# Tuning a helical minibinder against a CBS domain protein

The target is a CBS domain-containing protein from Oceanospirillaceae, and the sequence used here may represent only one domain of it. Its binding site is mostly helical, with neighbouring loops, and combines hydrophobic patches with charged and polar side chains.

Target sequence: MKVSDLMTPNVETVKMDTLLSDIWKIFKQHRFHHLPVVDEHNKLIGMISDRDVLYHISPRVESGNATVAEIEVLRKPAHQFMSRGPLTVYPNTSAARALRTIIEQSVSCLPVVDDEKNLLGILTWRDVIKFVLRRVEGGDASANEHDPSEGSVEPVQAGD

The binder was a 92-residue minibinder that met this site mainly through its second and third helices.

Starting design: RRREREEILRRIEIAIEILEEAARRLKKPNPEAYEKLFKAVQIVLVAAALVFLENGPELSEEEREELKRMARRALRLVVELERILRERFRRF

Predicted structure:
Amino acid sequence: MKVSDLMTPNVETVKMDTLLSDIWKIFKQHRFHHLPVVDEHNKLIGMISDRDVLYHISPRVESGNATVAEIEVLRKPAHQFMSRGPLTVYPNTSAARALRTIIEQSVSCLPVVDDEKNLLGILTWRDVIKFVLRRVEGGDASANEHDPSEGSVEPVQAGD
Amino acid sequence: RRREREEILRRIEIAIEILEEAARRLKKPNPEAYEKLFKAVQIVLVAAALVFLENGPELSEEEREELKRMARRALRLVVELERILRERFRRF
């Protein structure tokens, strides 16, 4: 089992100059909790979590009692509050090694990149949970399919 | 071994119980408490997934059902935490 078998491919991303207000709208519209920040060449340069957004936004913005300064925070670009140099994995990294990395490094997700730092996807704990639930609910037949020789959806051409 | 696996499963169960109680107490937004609770739930879920990935064929029926129950309880915790966060995002 490899990271590419578990990961979410084709993830939503933002750019360095994307405003906090737009990032907040994206998190409100979707169920994901992390947004990779990429440059013009799809190279991963940072990460933003929904909790990062909540940490920067005053509760007064939500209640309509915000000061001008609190409202101006919404205009900050992603590069001013993103986490730089996120820990990453490759599509051919073993799933078990990637999961151990999540625990050992206390990270919430792992961006998946190729050798040139192109973003290929993201591995989240939700991807892992979906895998676990499918294996258990699908019974013994599903246990045999996790590493078949059959053609499958491989969003990335990773080696075995 | 099986004994080692049983101890891991017991620790996961206890952690889930602790996290369920903590989530019930966290009804009001507190960013630091939210982040710590989210991370703890994620670690527990990843630990459960590692048991499946490394021991899948060797798991007894009882162990599989226990992991299933734990995964569902942990997922409910995440859904509740997401609901609380989304409530805050919805206002904006």
């Amino acid at each position: 089992m490899k990271v590419s078998d578990l990961m979410t491919p084709n993830v939503e991303t933002v750019k360095m100059d994307t405003l906090l207000s737009d990032i907040w709208k994206i998190f409100k519209q979707h169920r994901f909790h992390h947004l990779p920040v990429v440059d013009e060449h799809n190279k991963l340069i940072g990460m933003i979590s929904d909790r990062d957004v909540l940490y920067h936004i005053s509760p007064r913005v939500e209640s309509g009692n915000a000061t001008v300064a609190e409202i101006e925070v919404l205009r900050k670009p992603a590069h001013q509050f993103m986490s730089r140099g996120p820990l990453t994995v490759y599509p051919n990294t073993s799933a078990a090694r990637a999961l151990r990395t999540i625990i050992e490094q206390s990270v919430s997700c792992l961006p998946v990149v190729d050798d040139e730092k192109n973003l290929l996807g993201i591995l989240t704990w939700r991807d892992v949970i979906k895998f676990v639930l499918r294996r258990v609910e699908g019974g013994d037949a599903s246990a045999n399919e996790h590493d078949p020789s059959e053609g499958s959806v491989e969003p990335v051409q990773a080696g075995d | 071994r099986r004994r080692e696996r049983e101890e891991i499963l017991r620790r996961i169960e206890i952690a889930i119980e602790i996290l369920e109680e903590a989530a019930r107490r966290l009804k009001k937004p507190n960013p630091e408490a939210y982040e710590k609770l989210f991370k703890a739930v994620q670690i527990v879920l990843v630990a459960a997934a590692l048991v499946f990935l490394e021991n899948g064929p060797e798991l007894s029926e009882e162990e599989r059902e226990e992991l299933k129950r734990m995964a569902r309880r942990a997922l409910r915790l995440v859904v509740e935490l997401e609901r609380i966060l989304r409530e805050r995002f919805r206002r904006f």

All structures and binding outcomes described here were computed, and none was measured experimentally. Each step applied one or more mutations to the best design so far and was judged against that design.

## The outer stretches of helix 3

The first step was R86Y, at a helix 3 arginine that only grazed the target's Lys28, His30 and Arg31. With this mutation, the prediction was that the binder may well hold the target just as before. The tyrosine rested against the target's Arg31, but this peripheral contact apparently added little, and the mutation was not kept.

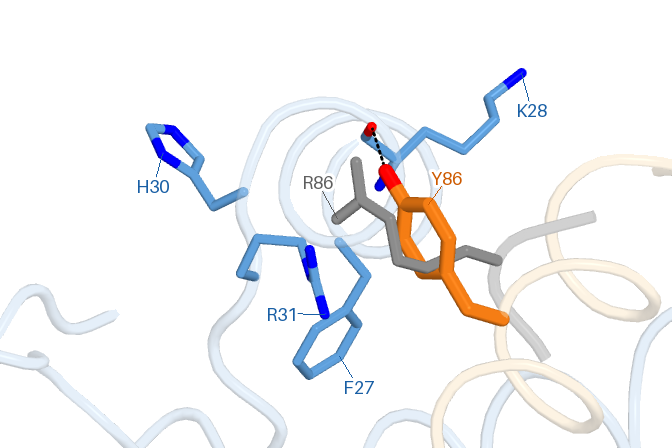
R86Y beside the target's Phe27, Lys28, His30 and Arg31, with the old side chain in gray, the new one in orange and target residues in blue. In every panel, a dashed line is a polar contact in that particular model; the text goes by what most predictions agree on, which may be fewer bonds.

Earlier in the same helix, R72L replaced an arginine that formed a salt bridge with the target's Glu137. In this binder, the mutation boosted predicted binding. The leucine had no consistent partner on the target, and the binder shifted, losing contacts with the target's Arg51, Leu54 and Ser108. These changes do not explain the gain, although they suggest that the salt bridge was dispensable. R72L was carried forward.

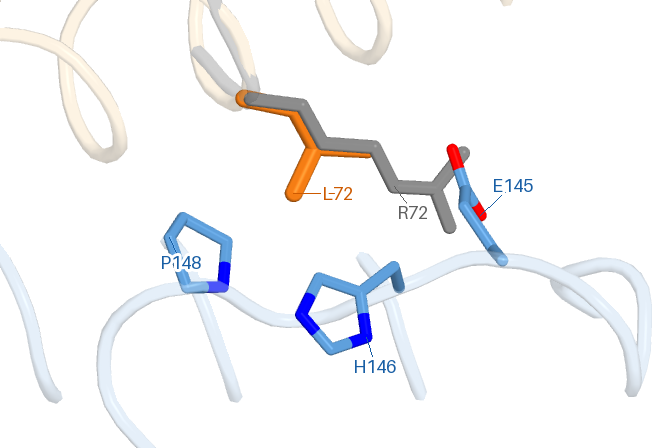
R72L with the old binder laid onto the new pose, showing the target's Glu145, His146 and Pro148.

## Helix 2 against the hydrophobic face

The next step combined A49L and R76W. The binder's Ala49, on helix 2, lay against the target's Phe131, while its Arg76, on helix 3, made no lasting target contact. Introduced into the best design so far, the pair produced a large loss in predicted binding.

Leu49 reached the target's Leu99, Val128, Phe131 and Val132, whereas Trp76 found no steady partner. The pose moved, and the binder's Leu53 lost the target's Leu99, though new contacts formed elsewhere. The leucine may have wedged the helices apart, but this step could not separate the two mutations. Neither was kept.

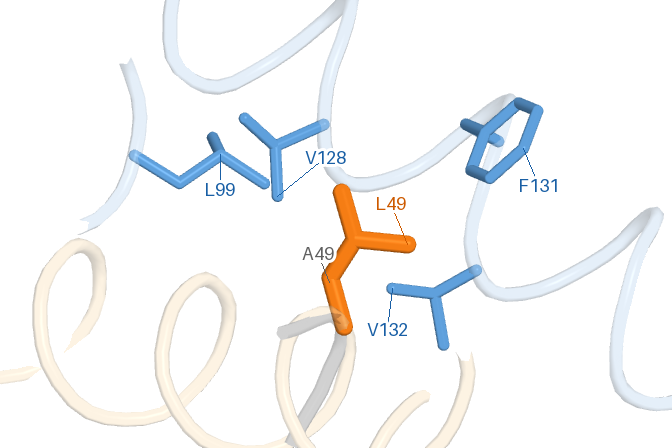
A49L among the target's Leu99, Val128, Phe131 and Val132.

A49L was then paired with E54I. Besides the alanine next to the target's Phe131, this replaced the binder's Glu54, which touched the target's Ala96 and formed a salt bridge with its Arg100. The predicted consequence was greatly weakened binding. The complex could not be modelled with confidence, so no new contacts could be assigned. Added bulk, the missing negative charge or both could have been responsible, and the pair was dropped.

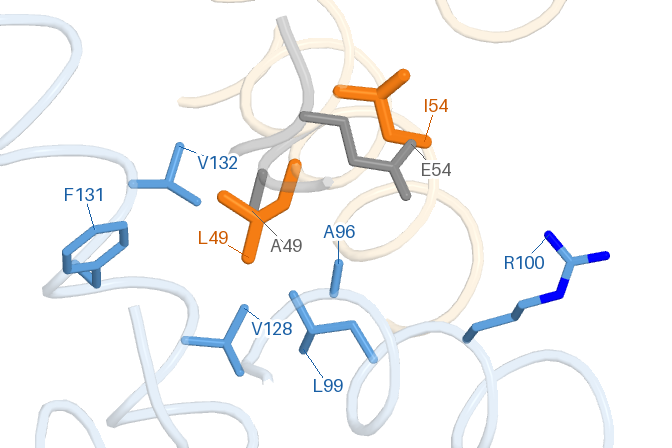
A49L and E54I, with the target's Ala96, Leu99, Arg100, Val128, Phe131 and Val132.

A49I changed only the alanine facing the target's Phe131. It was expected to weaken binding severely, and again no reliable binding arrangement emerged. This time the loss belonged to position 49 alone. Since both leucine-containing variants had also fared badly, the likeliest reading was a lack of room: a hydrophobic side chain can suit the chemistry of a surface and still be too large for it. Alanine stayed.

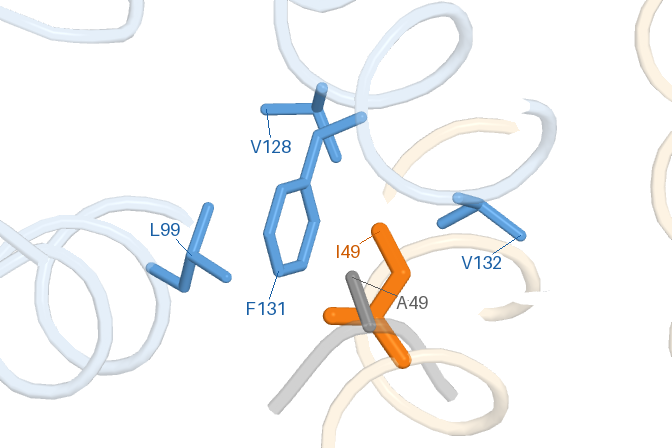
A49I with the target's Leu99, Val128, Phe131 and Val132.

E54M then changed only the binder's glutamate that lay on the target's Ala96 and paired with Arg100. With this mutation, the modelled binder may well bind less avidly. Methionine merely brushed those target residues. The pose shifted, adding contacts with the target's Arg51, Leu54 and Ser108 but separating the binder's Leu53 from the target's Met1. A neutral side chain cannot complement the arginine's charge, which probably explained the loss and was consistent with the E54I pair. Glutamate was retained.

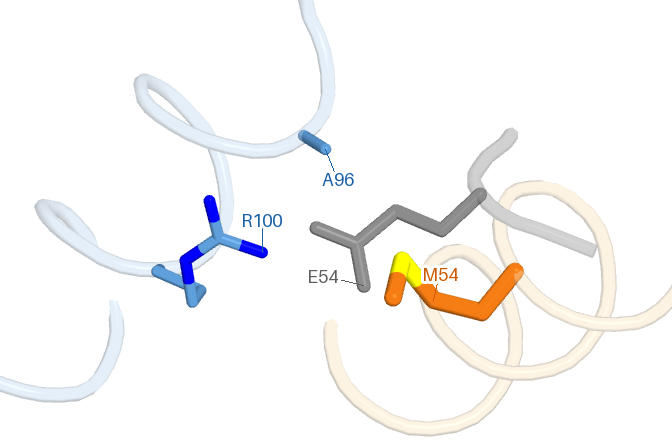
E54M beside the target's Ala96 and Arg100.

## Around the rim and along the central helices

E35Q and F92L were made together. The binder's Glu35, on helix 2, lay against the target's Arg51 in a salt bridge, and its terminal Phe92 only skimmed the target's Trp24 and Leu54. In this binder, the pair did not appreciably alter predicted binding.

Gln35 still leaned on Arg51 and now hydrogen-bonded to it, while Leu92 settled against the target's Leu54. The hydrogen bond may have stood in for the salt bridge, although opposing effects of the two mutations could also have cancelled. Neither was adopted.

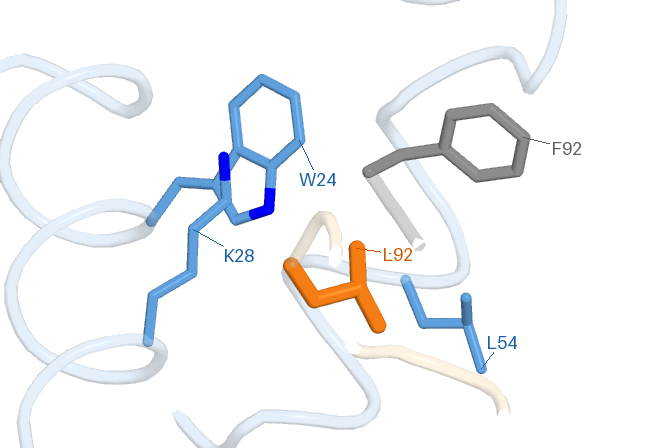
F92L with the old binder laid onto the new pose, showing the target's Trp24, Lys28 and Leu54.

L50M altered a helix 2 leucine that nestled against the target's Ala96, Leu99 and Arg100. Introduced into the best design so far, it produced a loss in computed binding. Methionine kept Ala96 and Leu99 but not Arg100, and the binder's Ile43 lost the target's Ile103. Contacts gained with the target's Asp50, Val53 and Tyr55 did not compensate. Branched leucine probably filled this spot better than the slimmer, more flexible methionine, and it remained in place.

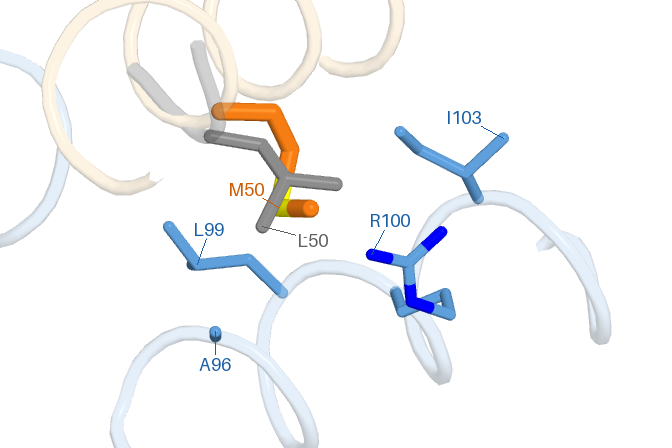
L50M with the target's Ala96, Leu99, Arg100 and Ile103.

On helix 3, L75Q put a polar side chain where leucine had touched the target's Ile129 and Leu133. The predicted consequence was essentially preserved binding. Glutamine kept only the Ile129 contact, but the pose shifted and the binder's Gln42 gained hydrogen bonds to the backbone of the target's Val107 and Ser108. Those may have offset the lost hydrophobic contact. The mutation was not carried forward.

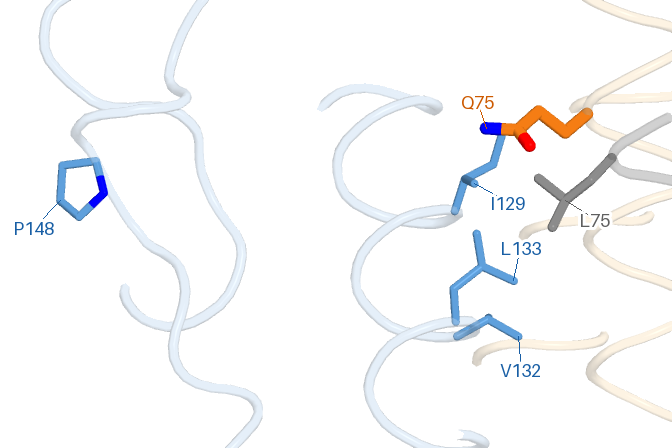
L75Q with the target's Ile129, Val132, Leu133 and Pro148.

E35W returned to the binder's glutamate that was salt-bridged to the target's Arg51. This mutation was expected to improve binding. Tryptophan lay against the target's Asp50 and Arg51. Elsewhere, the binder's Phe92 gained the target's Lys28, while its Ile43 lost Ile103.

A broad aromatic ring can cover an arginine's aliphatic stem and interact favorably with its positive charge. Together with the earlier glutamine variant, the result suggested that covering this surface mattered more than supplying a negative charge. E35W joined R72L in the best design so far.

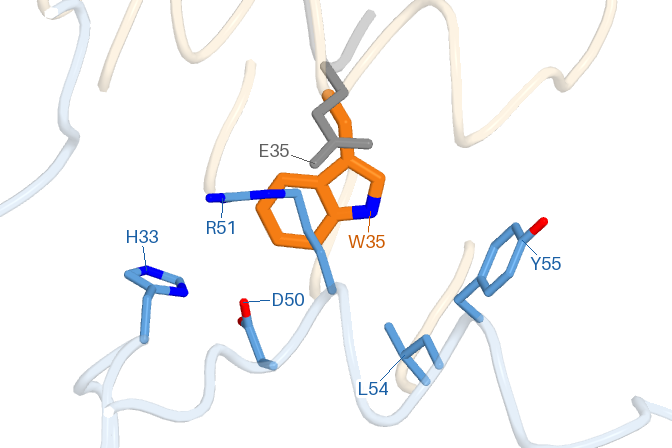
E35W with the target's His33, Asp50, Arg51, Leu54 and Tyr55.

V46I enlarged a helix 2 valine surrounded by the target's Leu99, Ile102, Ile103 and Val128. With this mutation, the binder was predicted to bind much as before. Isoleucine touched the same residues, so its extra carbon apparently fitted without engaging anything new. Valine was kept.

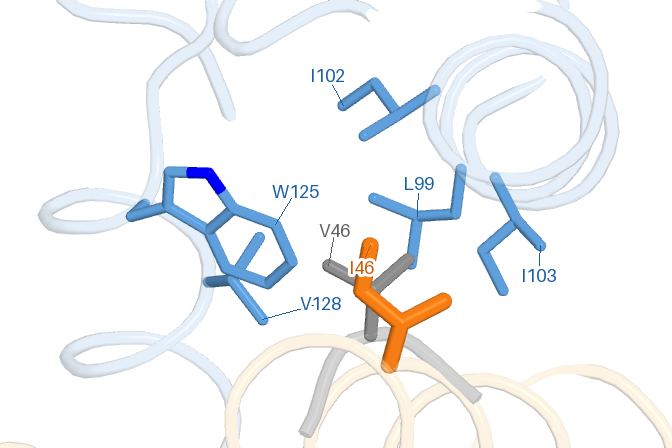
V46I among the target's Leu99, Ile102, Ile103, Trp125 and Val128.

## Helix 3 beside the target's Arg31 and His33

R86G removed the side chain of the binder's Arg86, which now sat close to the like-charged Arg31 of the target. In this binder, the mutation reduced predicted binding. Glycine made no steady contact, the pose shifted, and the binder's Leu75 lost the target's Leu133.

Relieving the charge repulsion was evidently not enough. Because tyrosine had been tolerated here, the loss probably reflected glycine's poor helix propensity or lack of a side chain, rather than a need for positive charge. Arginine stayed.

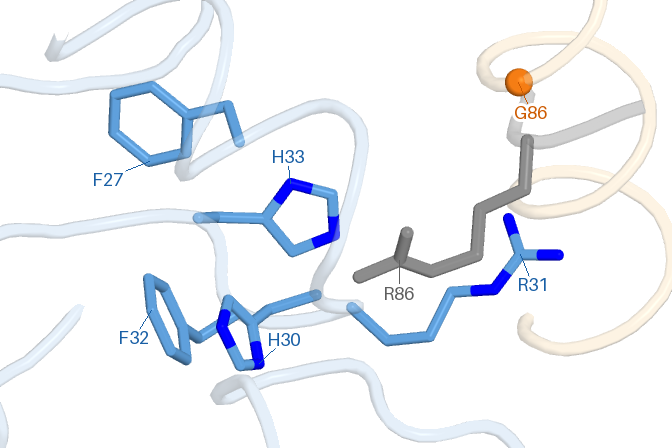
R86G near the target's Phe27, His30, Arg31, Phe32 and His33.

One helical turn away, E82F replaced a glutamate that hydrogen-bonded to the target's His33, touched Trp125 and formed a salt bridge with Arg126. Introduced into the best design so far, it produced a large predicted loss in binding. Phenylalanine only lay against His33. Its ring could reproduce neither the hydrogen bond nor the charge pairing, which suggested that the carboxylate anchored this part of the interface. The mutation was discarded.

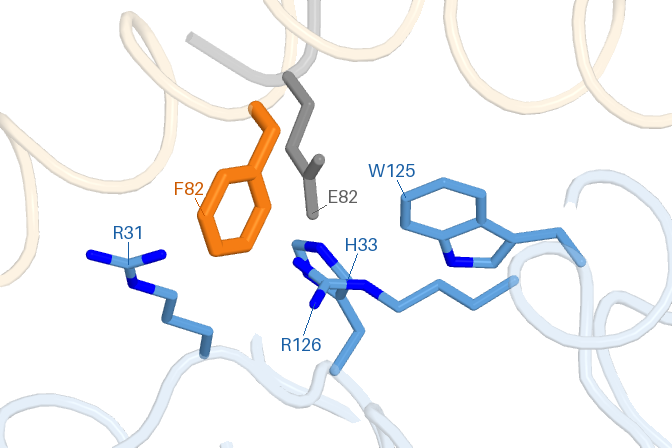
E82F with the target's Arg31, His33, Trp125 and Arg126.

## Helix 2 at the serine loop and neighbouring surfaces

K39H and R90E came together. The binder's Lys39, on helix 2, hydrogen-bonded to the backbone of the target's Ser106, while its Arg90, on helix 3, had no regular partner. The computed consequence was strengthened binding.

His39 kept the backbone hydrogen bond, added hydrogen bonds to the target's Ser106 and Ser108, and touched Val107. Glu90 only grazed the target's Glu62. The binder's Ile43 also gained the target's Ile102 and Ile103, and its Glu82 packed against His33. Histidine's ring can donate and accept hydrogen bonds, making it a plausible match for this loop, but neither mutation was tested alone. Both were carried forward.

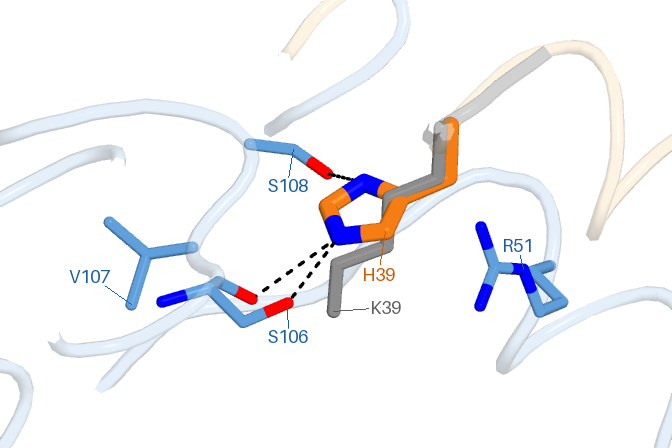
K39H with the target's Arg51, Ser106, Val107 and Ser108.

F38L and A49G both shrank helix 2 side chains. The binder's Phe38 rested on the target's His33 and Trp125, and its Ala49 on Phe131. The pair was expected to improve binding.

Leu38 had no persistent target contact, and Gly49 lightly touched the target's Leu99, Val128 and Val132. Their neighbours rearranged: the binder's Leu45 gained Val128, its Val46 traded Val128 for Trp125, and its Phe52 traded Arg135 for Val132, while His39 lost Val107. Removing bulk may have let the helix seat better, in keeping with the earlier losses when position 49 was enlarged. The credit could not be divided between the mutations, and both were kept.

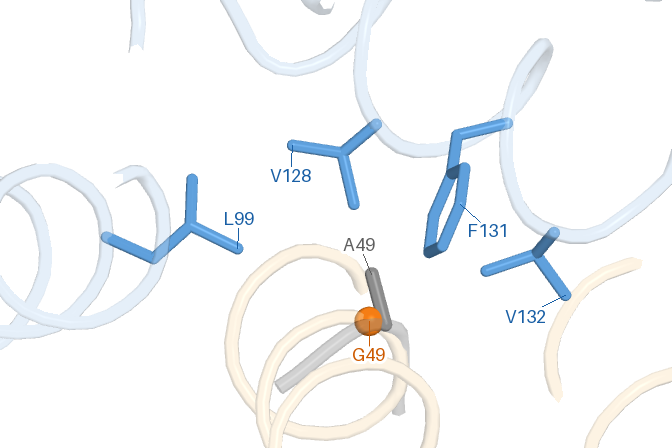
A49G facing the target's Leu99, Val128, Phe131 and Val132.

## The resulting interface

The best design overall carried E35W, F38L, K39H, A49G, R72L and R90E. Its interface was modelled with confidence, and its predicted binding was far better than that of the starting design.

Final design: RRREREEILRRIEIAIEILEEAARRLKKPNPEAYWKLLHAVQIVLVAAGLVFLENGPELSEEEREELKRMALRALRLVVELERILRERFERF

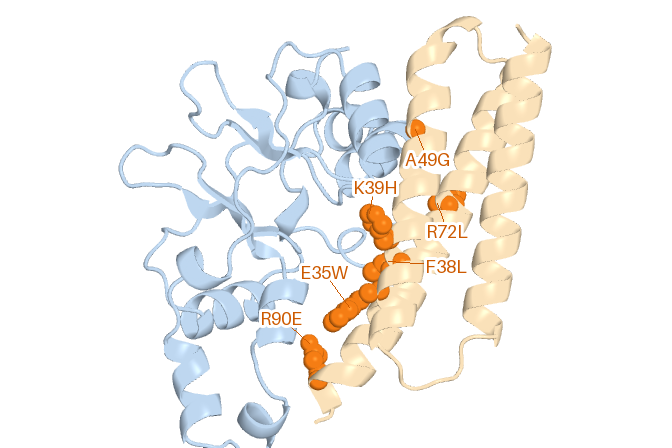
The whole final complex, with the target in pale blue, the binder in pale orange and side chains that differ from the start as orange spheres.

## What this target wants from a binder

The predictions favored a closely fitted hydrophobic face on helix 2. The binder's Ile43, Leu45, Val46, Leu50, Phe52 and Leu53 covered the target's helical surfaces from Ala95 to Ile103 and from Trp125 to Val132. Position 46 accepted valine or isoleucine, position 50 preferred leucine to methionine, and position 49 appeared to need a very small residue. On helix 3, Leu72, Leu75 and Val78 extended the contact over the target's Trp125, Ile129 and Leu133, although position 75 also tolerated glutamine.

Around that core, the predictions favored glutamate at binder position 82, facing the target's His33 and Arg126, and at position 54, facing Arg100. They favored tryptophan at position 35 against the target's Arg51 and, less certainly, histidine at position 39 beside Ser106. The salt bridges originally made from binder positions 35 and 72 proved replaceable. The changes they disfavored most were added bulk at position 49 and phenylalanine at position 82, followed by methionine at 50 or 54 and glycine at 86.